# Mutating a minibinder against bacterial peptide deformylase

How can a small helical protein grip a site where nonpolar side chains, exposed backbone and charged groups lie side by side? That is the problem posed by bacterial peptide deformylase, the enzyme that removes the formyl group from newly made proteins.

Target sequence: MVHCRQQKKSTITEDVLRDIPMSIQRIYQYPEPVLRQKTEKIATFDNGLAQLVEDMAETMYDAPGIGLAAPQIGKSIKLIVVDISEDKEGEKKFMPLVNPEIVAHEGNQIDEEGCLSVPELTANVKRYQKVTVAYQDLQGQAHELSTENRFAVVLQHEIDHLNGILFIDHLSPLKRNLYKKKVKKWLEK

Starting binder, 64 residues: SEEEEDREIRERLREILATPNTEEDAEYLFKLRSRPQGKSEEARKLFRDAIEKYWRKGLLKYQF

Predicted starting complex, target first:
């Protein structure tokens, strides 16, 4: 005696529906034009900005990543979020920076970078070793942050996005052109 | 189909989580990252867990 176990229908319907929370934003990928678009300063510090920051953080952690800039989710404004978790289990902490700008820098370092918007590539990139970043919090109050090493790399990477710059722009023309060809073949499929 | 691809991804990720780290699996995870959209919540959770497993051993880095 053979038993048939055909139970589906409502589960299939749920599989067809989006399984992604509304707060998770699409991440745009090279060569989409929004990644190169001019960004505008944020002048209004309201609940809409606070909600956007939460959505960006959730998007960053879902990916997963340790930084995200608003152009990467299709918004041409000067806003980034960065992970500041202390590597404790289960507790994620992030920092929003509104209108961030590098106002001082010192030294150089080379670190391997990858980007949520630049699939299937990592490369060594030269950055400042230390930076001082001026920014505003979610209430519009001005702050400065001085940092170095890997966190300085993350901040420089995200701030570049606000200027329409991707980490591949720091690579040699040869390496950048090889990636460009790779993506072109990829899109032609 | 998308459902079939998602199931294969979940199966592969469960095996990656259950076995010792390899360079082949690190490369698979690196490439899978290029296709984050459209995956089920379970696949995304397994993927995040797999990335963390490889990150703890220095075999992958989180992306900016």
């Amino acid at each position: 005696m053979v038993h048939c176990r055909q139970q589906k229908k409502s589960t299939i319907t749920e599989d067809v529906l989006r399984d992604i929370p509304m707060s998770i934003q699409r991440i745009y990928q090279y060569p989409e034009p929004v990644l190169r678009q001019k960004t505008e300063k944020i002048a209004t510090f309201d609940n809409g900005l606070a909600q956007l920051v939460e959505d960006m953080a959730e998007t960053m952690y879902d990916a997963p990543g340790i930084g995200l800039a608003a152009p990467q989710i299709g918004k041409s404004i000067k806003l980034i979020v960065v992970d500041i978790s202390e590597d404790k289990e289960g507790e994620k902490k992030f920092m929003p920076l509104v209108n961030p700008e590098i106002v001082a820098h010192e030294g150089n370092q080379i670190d391997e970078e990858g980007c949520l918007s630049v699939p299937e590539l990592t490369a060594n990139v030269k950055r400042y070793q230390k930076v001082t970043v001026a920014y505003q919090d979610l209430q519009g109050q001005a702050h400065e942050l001085s940092t170095e090493n890997r966190f300085a790399v993350v901040l420089q990477h995200e701030i570049d996005h606000l200027n329409g710059i991707l980490f591949i722009d720091h690579l040699s023309p040869l390496k950048r052109n090889l990636y460009k060809k790779k993506v072109k073949k990829w899109l032609e499929k | 189909s998308e459902e079939e691809e998602d199931r294969e991804i979940r199966e592969r990720l469960r095996e990656i989580l259950a076995t010792p780290n390899t360079e082949e699996d690190a490369e698979y995870l690196f490439k899978l990252r290029s296709r984050p959209q459209g995956k089920s919540e379970e696949a995304r959770k397994l993927f995040r867990d797999a990335i963390e497993k490889y990150w703890r051993k220095g075999l992958l880095k989180y992306q900016f």

All structures and effects here come from computation, not from laboratory measurement. Each variant is built on the best design so far, the incumbent, and compared with it. Target residues are marked as such; all others are the binder's.

## Valine in place of Ile51, tyrosine in place of Glu52

What do a smaller side chain at 51 and a ring at 52 do to helix 3? They are predicted to impair binding severely. Val51 keeps isoleucine's contact with target Pro64. Unlike the unengaged glutamate, Tyr52 meets target Tyr61 and Pro64 and hydrogen-bonds to the backbone of target Gly65. However, the binder shifts, and helix 2 loses contacts with target Pro119 and Leu121. The shift may outweigh the gains, though neither mutation can be blamed alone.

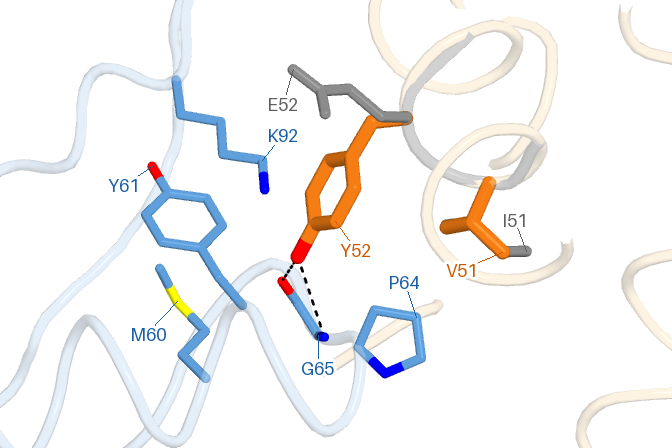
Tyrosine in place of Glu52 and valine in place of Ile51 near target Tyr61, Pro64 and Gly65, with the old binder laid onto the new pose (old side chains gray, new orange, target blue). The close-ups each come from a single predicted structure, whose polar contacts are dashed; the text goes by what most predictions agree on, which may be fewer bonds.

## Lysine in place of Glu3, asparagine in place of Glu41

Can helices 1 and 3 each spare a glutamate? This variant is expected to be a weaker binder. Neither glutamate has a steady partner, nor does Lys3, and Asn41 only grazes target Asp19. The contacts leave the loss unexplained.

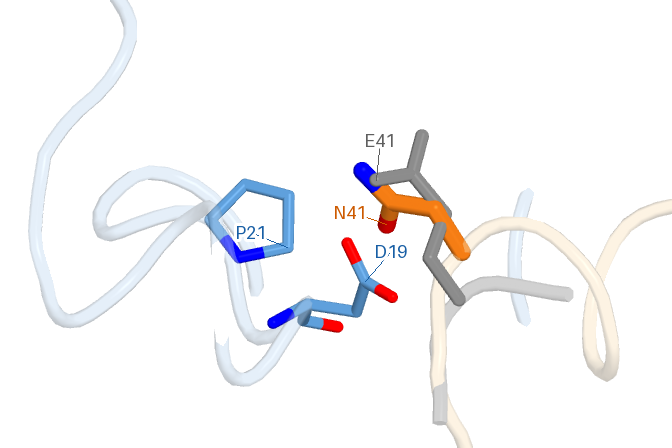
Asparagine in place of Glu41, with target Asp19 and Pro21.

## Glutamine in place of Gly38, asparagine in place of Phe64

How do amides fare at loop position 38 and the C-terminus? Together they are predicted to be deleterious. Position 38 stays unengaged. Asn64 preserves the backbone hydrogen bonds to target Gly114 and Leu116 and adds a hydrogen bond to target His157, but lacks phenylalanine's packing against target Glu113, Val153 and Val154. Lost nonpolar contact is a plausible cause, although this mutation is not tested alone.

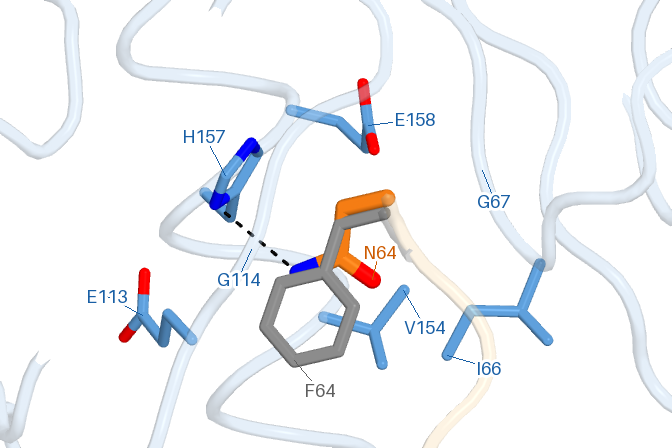
Asparagine in place of Phe64, with target Ile66, Val154 and His157.

## Aspartate in place of Arg48, asparagine in place of Phe64

What if the same asparagine accompanies a charge reversal in helix 3? A far weaker binder is expected, and it cannot be reliably placed on the target. In the incumbent, Arg48 lies against target Pro64 and forms a salt bridge with target Asp62. Aspartate would probably repel that partner, compounding the loss of the terminal ring.

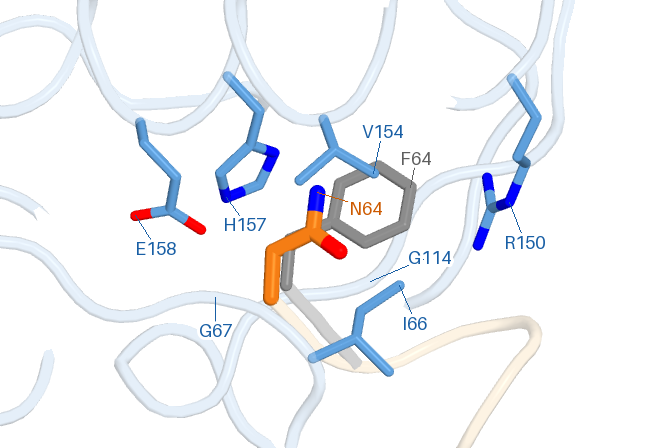
Asparagine in place of Phe64, with target Ile66, Arg150 and His157.

## Valine in place of Ile51, proline in place of Tyr62

How does Val51 fare alongside a proline in the C-terminal tail? The pair is predicted to improve binding, and this variant becomes the incumbent. Val51 still meets target Pro64, while Pro62 keeps tyrosine's contact with target Ile66 but not with target Pro64. Elsewhere, Gln37 gains a hydrogen bond to the backbone of target Gln25. Proline may stiffen the tail in a useful shape, but its share of the effect is unknown.

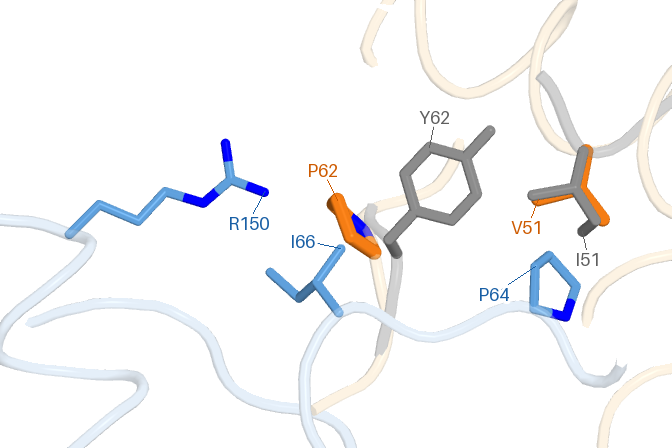
Proline in place of Tyr62 and valine in place of Ile51, with target Pro64, Ile66 and Arg150.

## Lysine in place of Leu59

What follows when this loop leucine becomes charged? The mutation is predicted to impair binding. Neither residue steadily touches the target, yet Ser34 and Gln37 lose hydrogen bonds to target Gln29 and Gln25, respectively. The effect appears indirect; perhaps leucine helps position the tail.

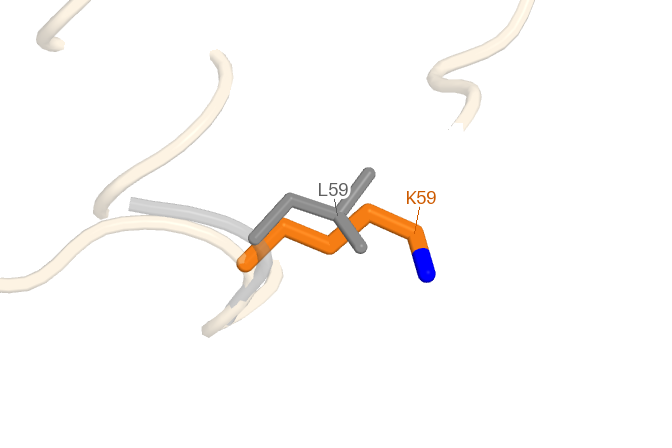
Lysine in place of Leu59, with no target residue close enough to show.

## Aspartate in place of Glu3, tryptophan in place of Phe64

What comes of a shorter acid in helix 1 and a larger terminal ring? The expected result is a weaker binder. Position 3 remains unengaged. Trp64 retains the backbone hydrogen bonds and reaches target Gly67, Arg150 and Glu158, but loses target Val153. Tryptophan may fit less comfortably despite its wider reach, though Asp3 could also contribute.

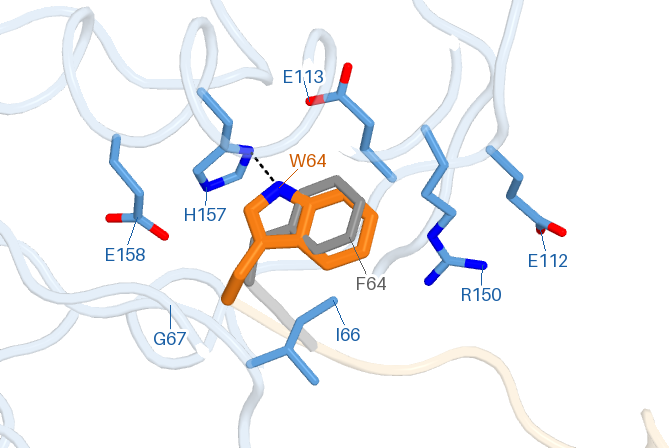
Tryptophan in place of Phe64, with target Ile66, Arg150, His157 and Glu158.

## Alanine in place of Asn21

Does trimming this loop residue matter? It is predicted to be neutral, so the incumbent stays. Neither side chain has a steady target partner, and contacts gained and lost elsewhere seem to balance.

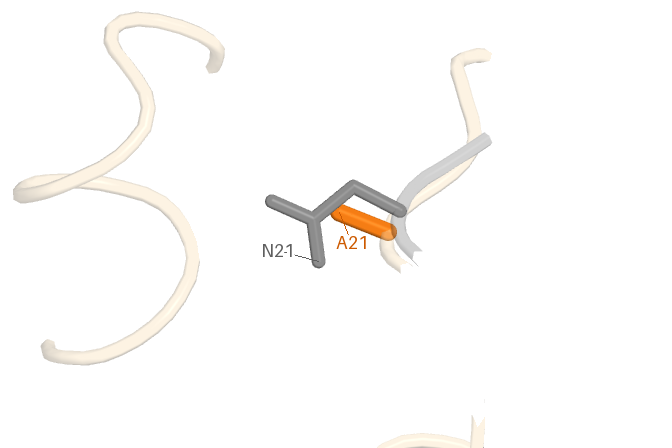
Alanine in place of Asn21, with no target residue within drawing range.

## Histidine in place of Glu2, arginine in place of Pro36

What do histidine in helix 1 and arginine in helix 2 bring? Predicted binding is essentially unchanged, and neither is kept. His2 forfeits a salt bridge with target Arg18. Arg36 gives up proline's contact with target Ile27 but hydrogen-bonds to the backbone of target Ala63, possibly an even trade.

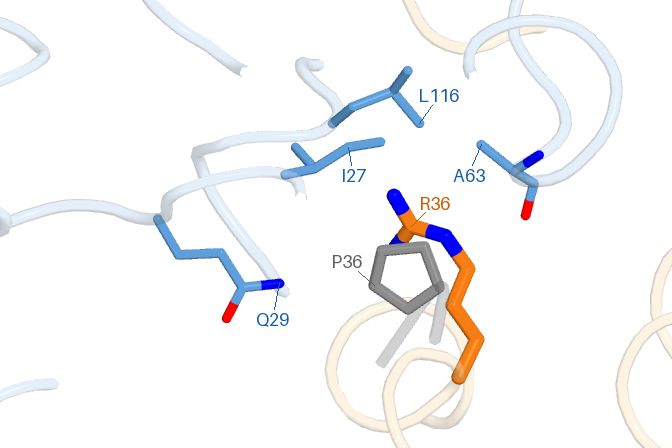
Arginine in place of Pro36, with target Ile27, Gln29 and Ala63.

## Tyrosine in place of Glu2

And an aromatic ring at position 2 alone? This variant is expected to bind about as well as the incumbent, which remains. Packing against target Val16 replaces the salt bridge with target Arg18, suggesting that the bridge is dispensable.

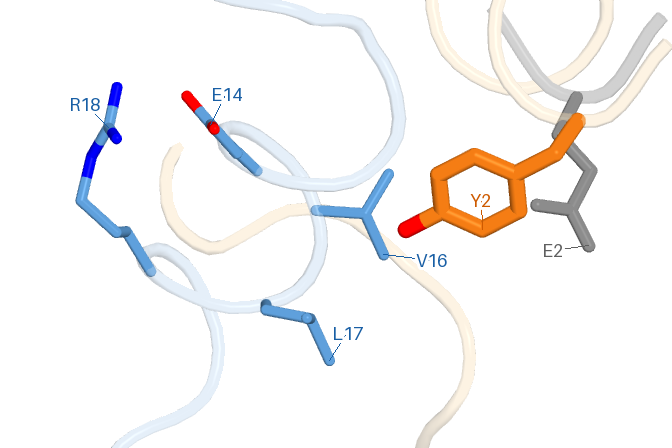
Tyrosine in place of Glu2, with target Val16 and Arg18.

## Aspartate in place of Gly38, glutamate in place of Pro62

How does the site receive two new loop acids? They are predicted to be deleterious. Asp38 loses glycine's faint contact with target Arg18. Glu62 still meets target Ile66 and adds salt bridges with target Lys88 and Arg150, but the binder moves and Phe30 leaves target Leu121. The bridges may not repay the loss of glycine's and proline's distinctive backbone preferences.

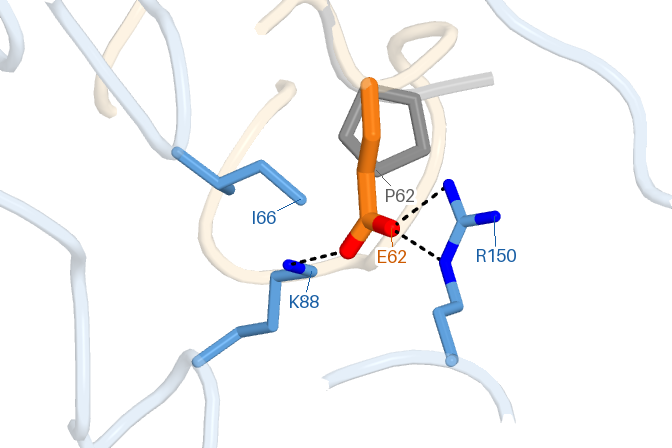
Glutamate in place of Pro62, with target Ile66, Lys88 and Arg150.

## Methionine in place of Phe47

What happens when a flexible chain replaces this ring in helix 3? The mutation is predicted to be beneficial and joins the incumbent. Phe47 rests against target Pro64, whereas Met47 merely brushes target Ala63 and Pro64, and Gln37 loses hydrogen bonds to the target backbone. These contacts do not explain the gain; methionine might let the helix settle more easily.

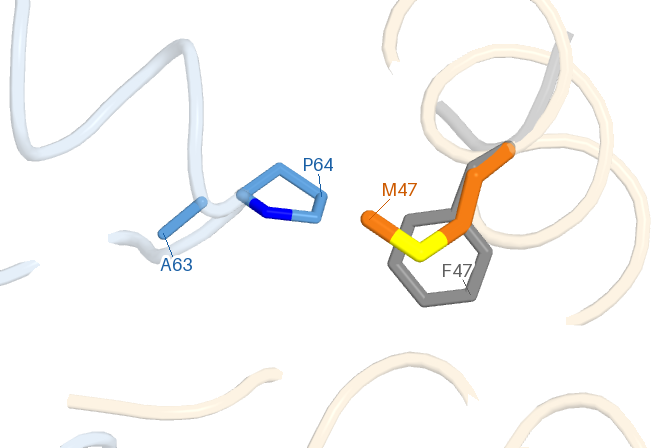
Methionine in place of Phe47, with target Ala63 and Pro64.

## Leucine in place of Gln37, tyrosine in place of Glu52

Does more nonpolar surface at loop position 37 and in helix 3 make a difference? No appreciable change in binding is predicted, and the incumbent stands. Leu37 loses a glancing contact with target Arg26, while Tyr52 trades one with target Lys92 for packing against target Pro64. Tyr52 thus seems tolerable in this setting.

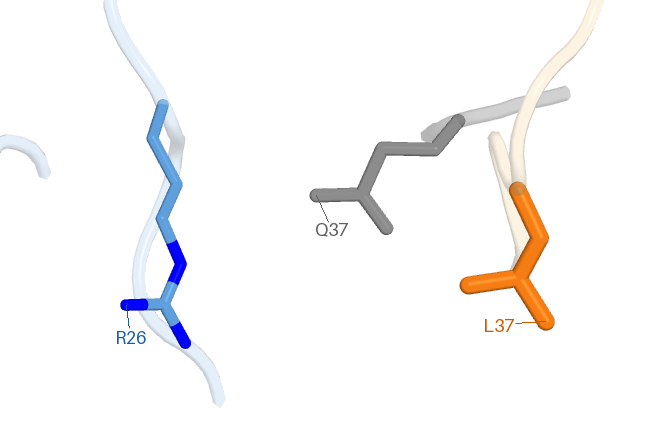
Leucine in place of Gln37, with target Arg26.

## Proline in place of Val51

What does proline do within helix 3? It is predicted to impair binding drastically. Valine sits against target Pro64, but no dependable bound arrangement emerges with Pro51. Lacking a backbone amide hydrogen, proline probably disrupts the helix that also presents Arg44 and Arg48.

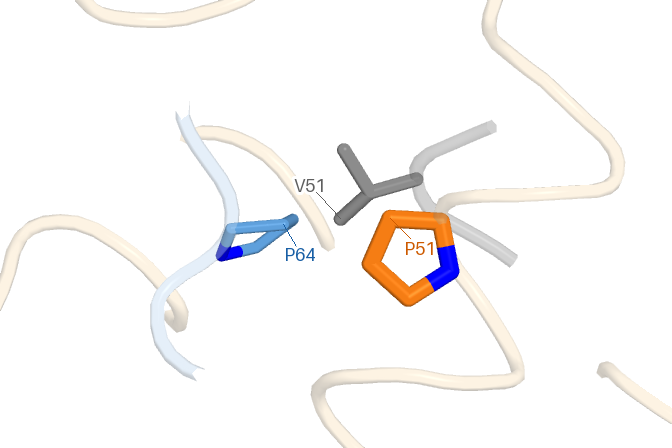
Proline in place of Val51, with target Pro64.

## Alanine in place of Asn21, methionine in place of Pro36

What if the loop alanine returns with a methionine in helix 2? This variant is expected to be a stronger binder and becomes the incumbent. Position 21 remains unengaged, and Met36 loses proline's light touch on target Gln29. Neighboring Gln37, however, now lies against target Ile27 and hydrogen-bonds to its backbone. Alanine's earlier neutrality hints that methionine is responsible, but the background differs, and removing Pro36 brings no gain in the arginine variant.

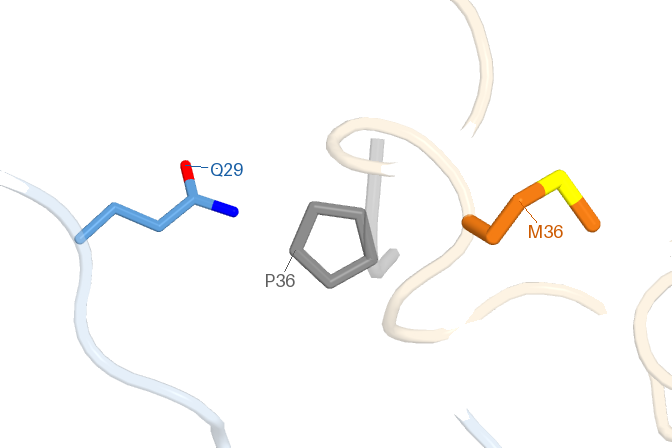
Methionine in place of Pro36, with target Gln29.

## The resulting design

The best design overall carries Ala21, Met36, Met47, Val51 and Pro62. It is expected to be a far stronger binder than the start, and its interface is modelled with confidence.

Final sequence: SEEEEDREIRERLREILATPATEEDAEYLFKLRSRMQGKSEEARKLMRDAVEKYWRKGLLKPQF

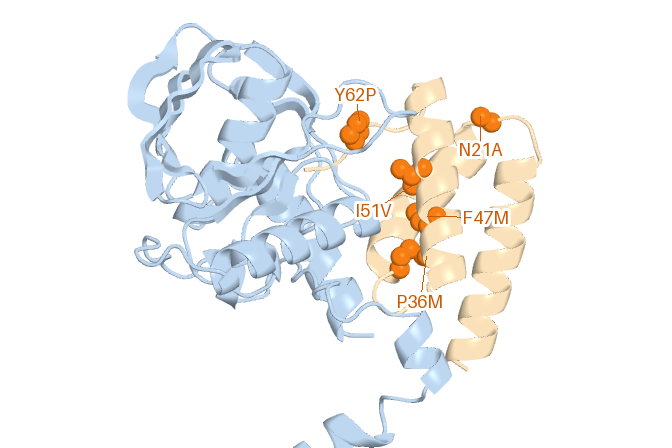
The final complex, with the target pale blue, the binder pale orange and side chains that differ from the start as orange spheres.

## What this target wants

The predictions favor a tail whose backbone hydrogen-bonds to target Ile66, Gly114 and Leu116 through Gln63 and Phe64. Phenylalanine, set against target Val153, Val154 and His157, appears the best terminal residue tried, and the leading designs have proline at 62.

On helix 3, they favor Arg44 and Arg48 paired with target Asp62, an aliphatic residue at 51 against target Pro64, and methionine over phenylalanine at 47. On helix 2, Phe30, Lys31 and Ser34, never varied here, cover the target loop from Pro119 to Thr122.

The predictions disfavor proline at 51 and lysine at 59. On the weaker evidence of paired mutations, they also disfavor acids at 48 or 62 and asparagine or tryptophan at 64. Extra contacts alone do not ensure better predicted binding, especially when the binder shifts as they form.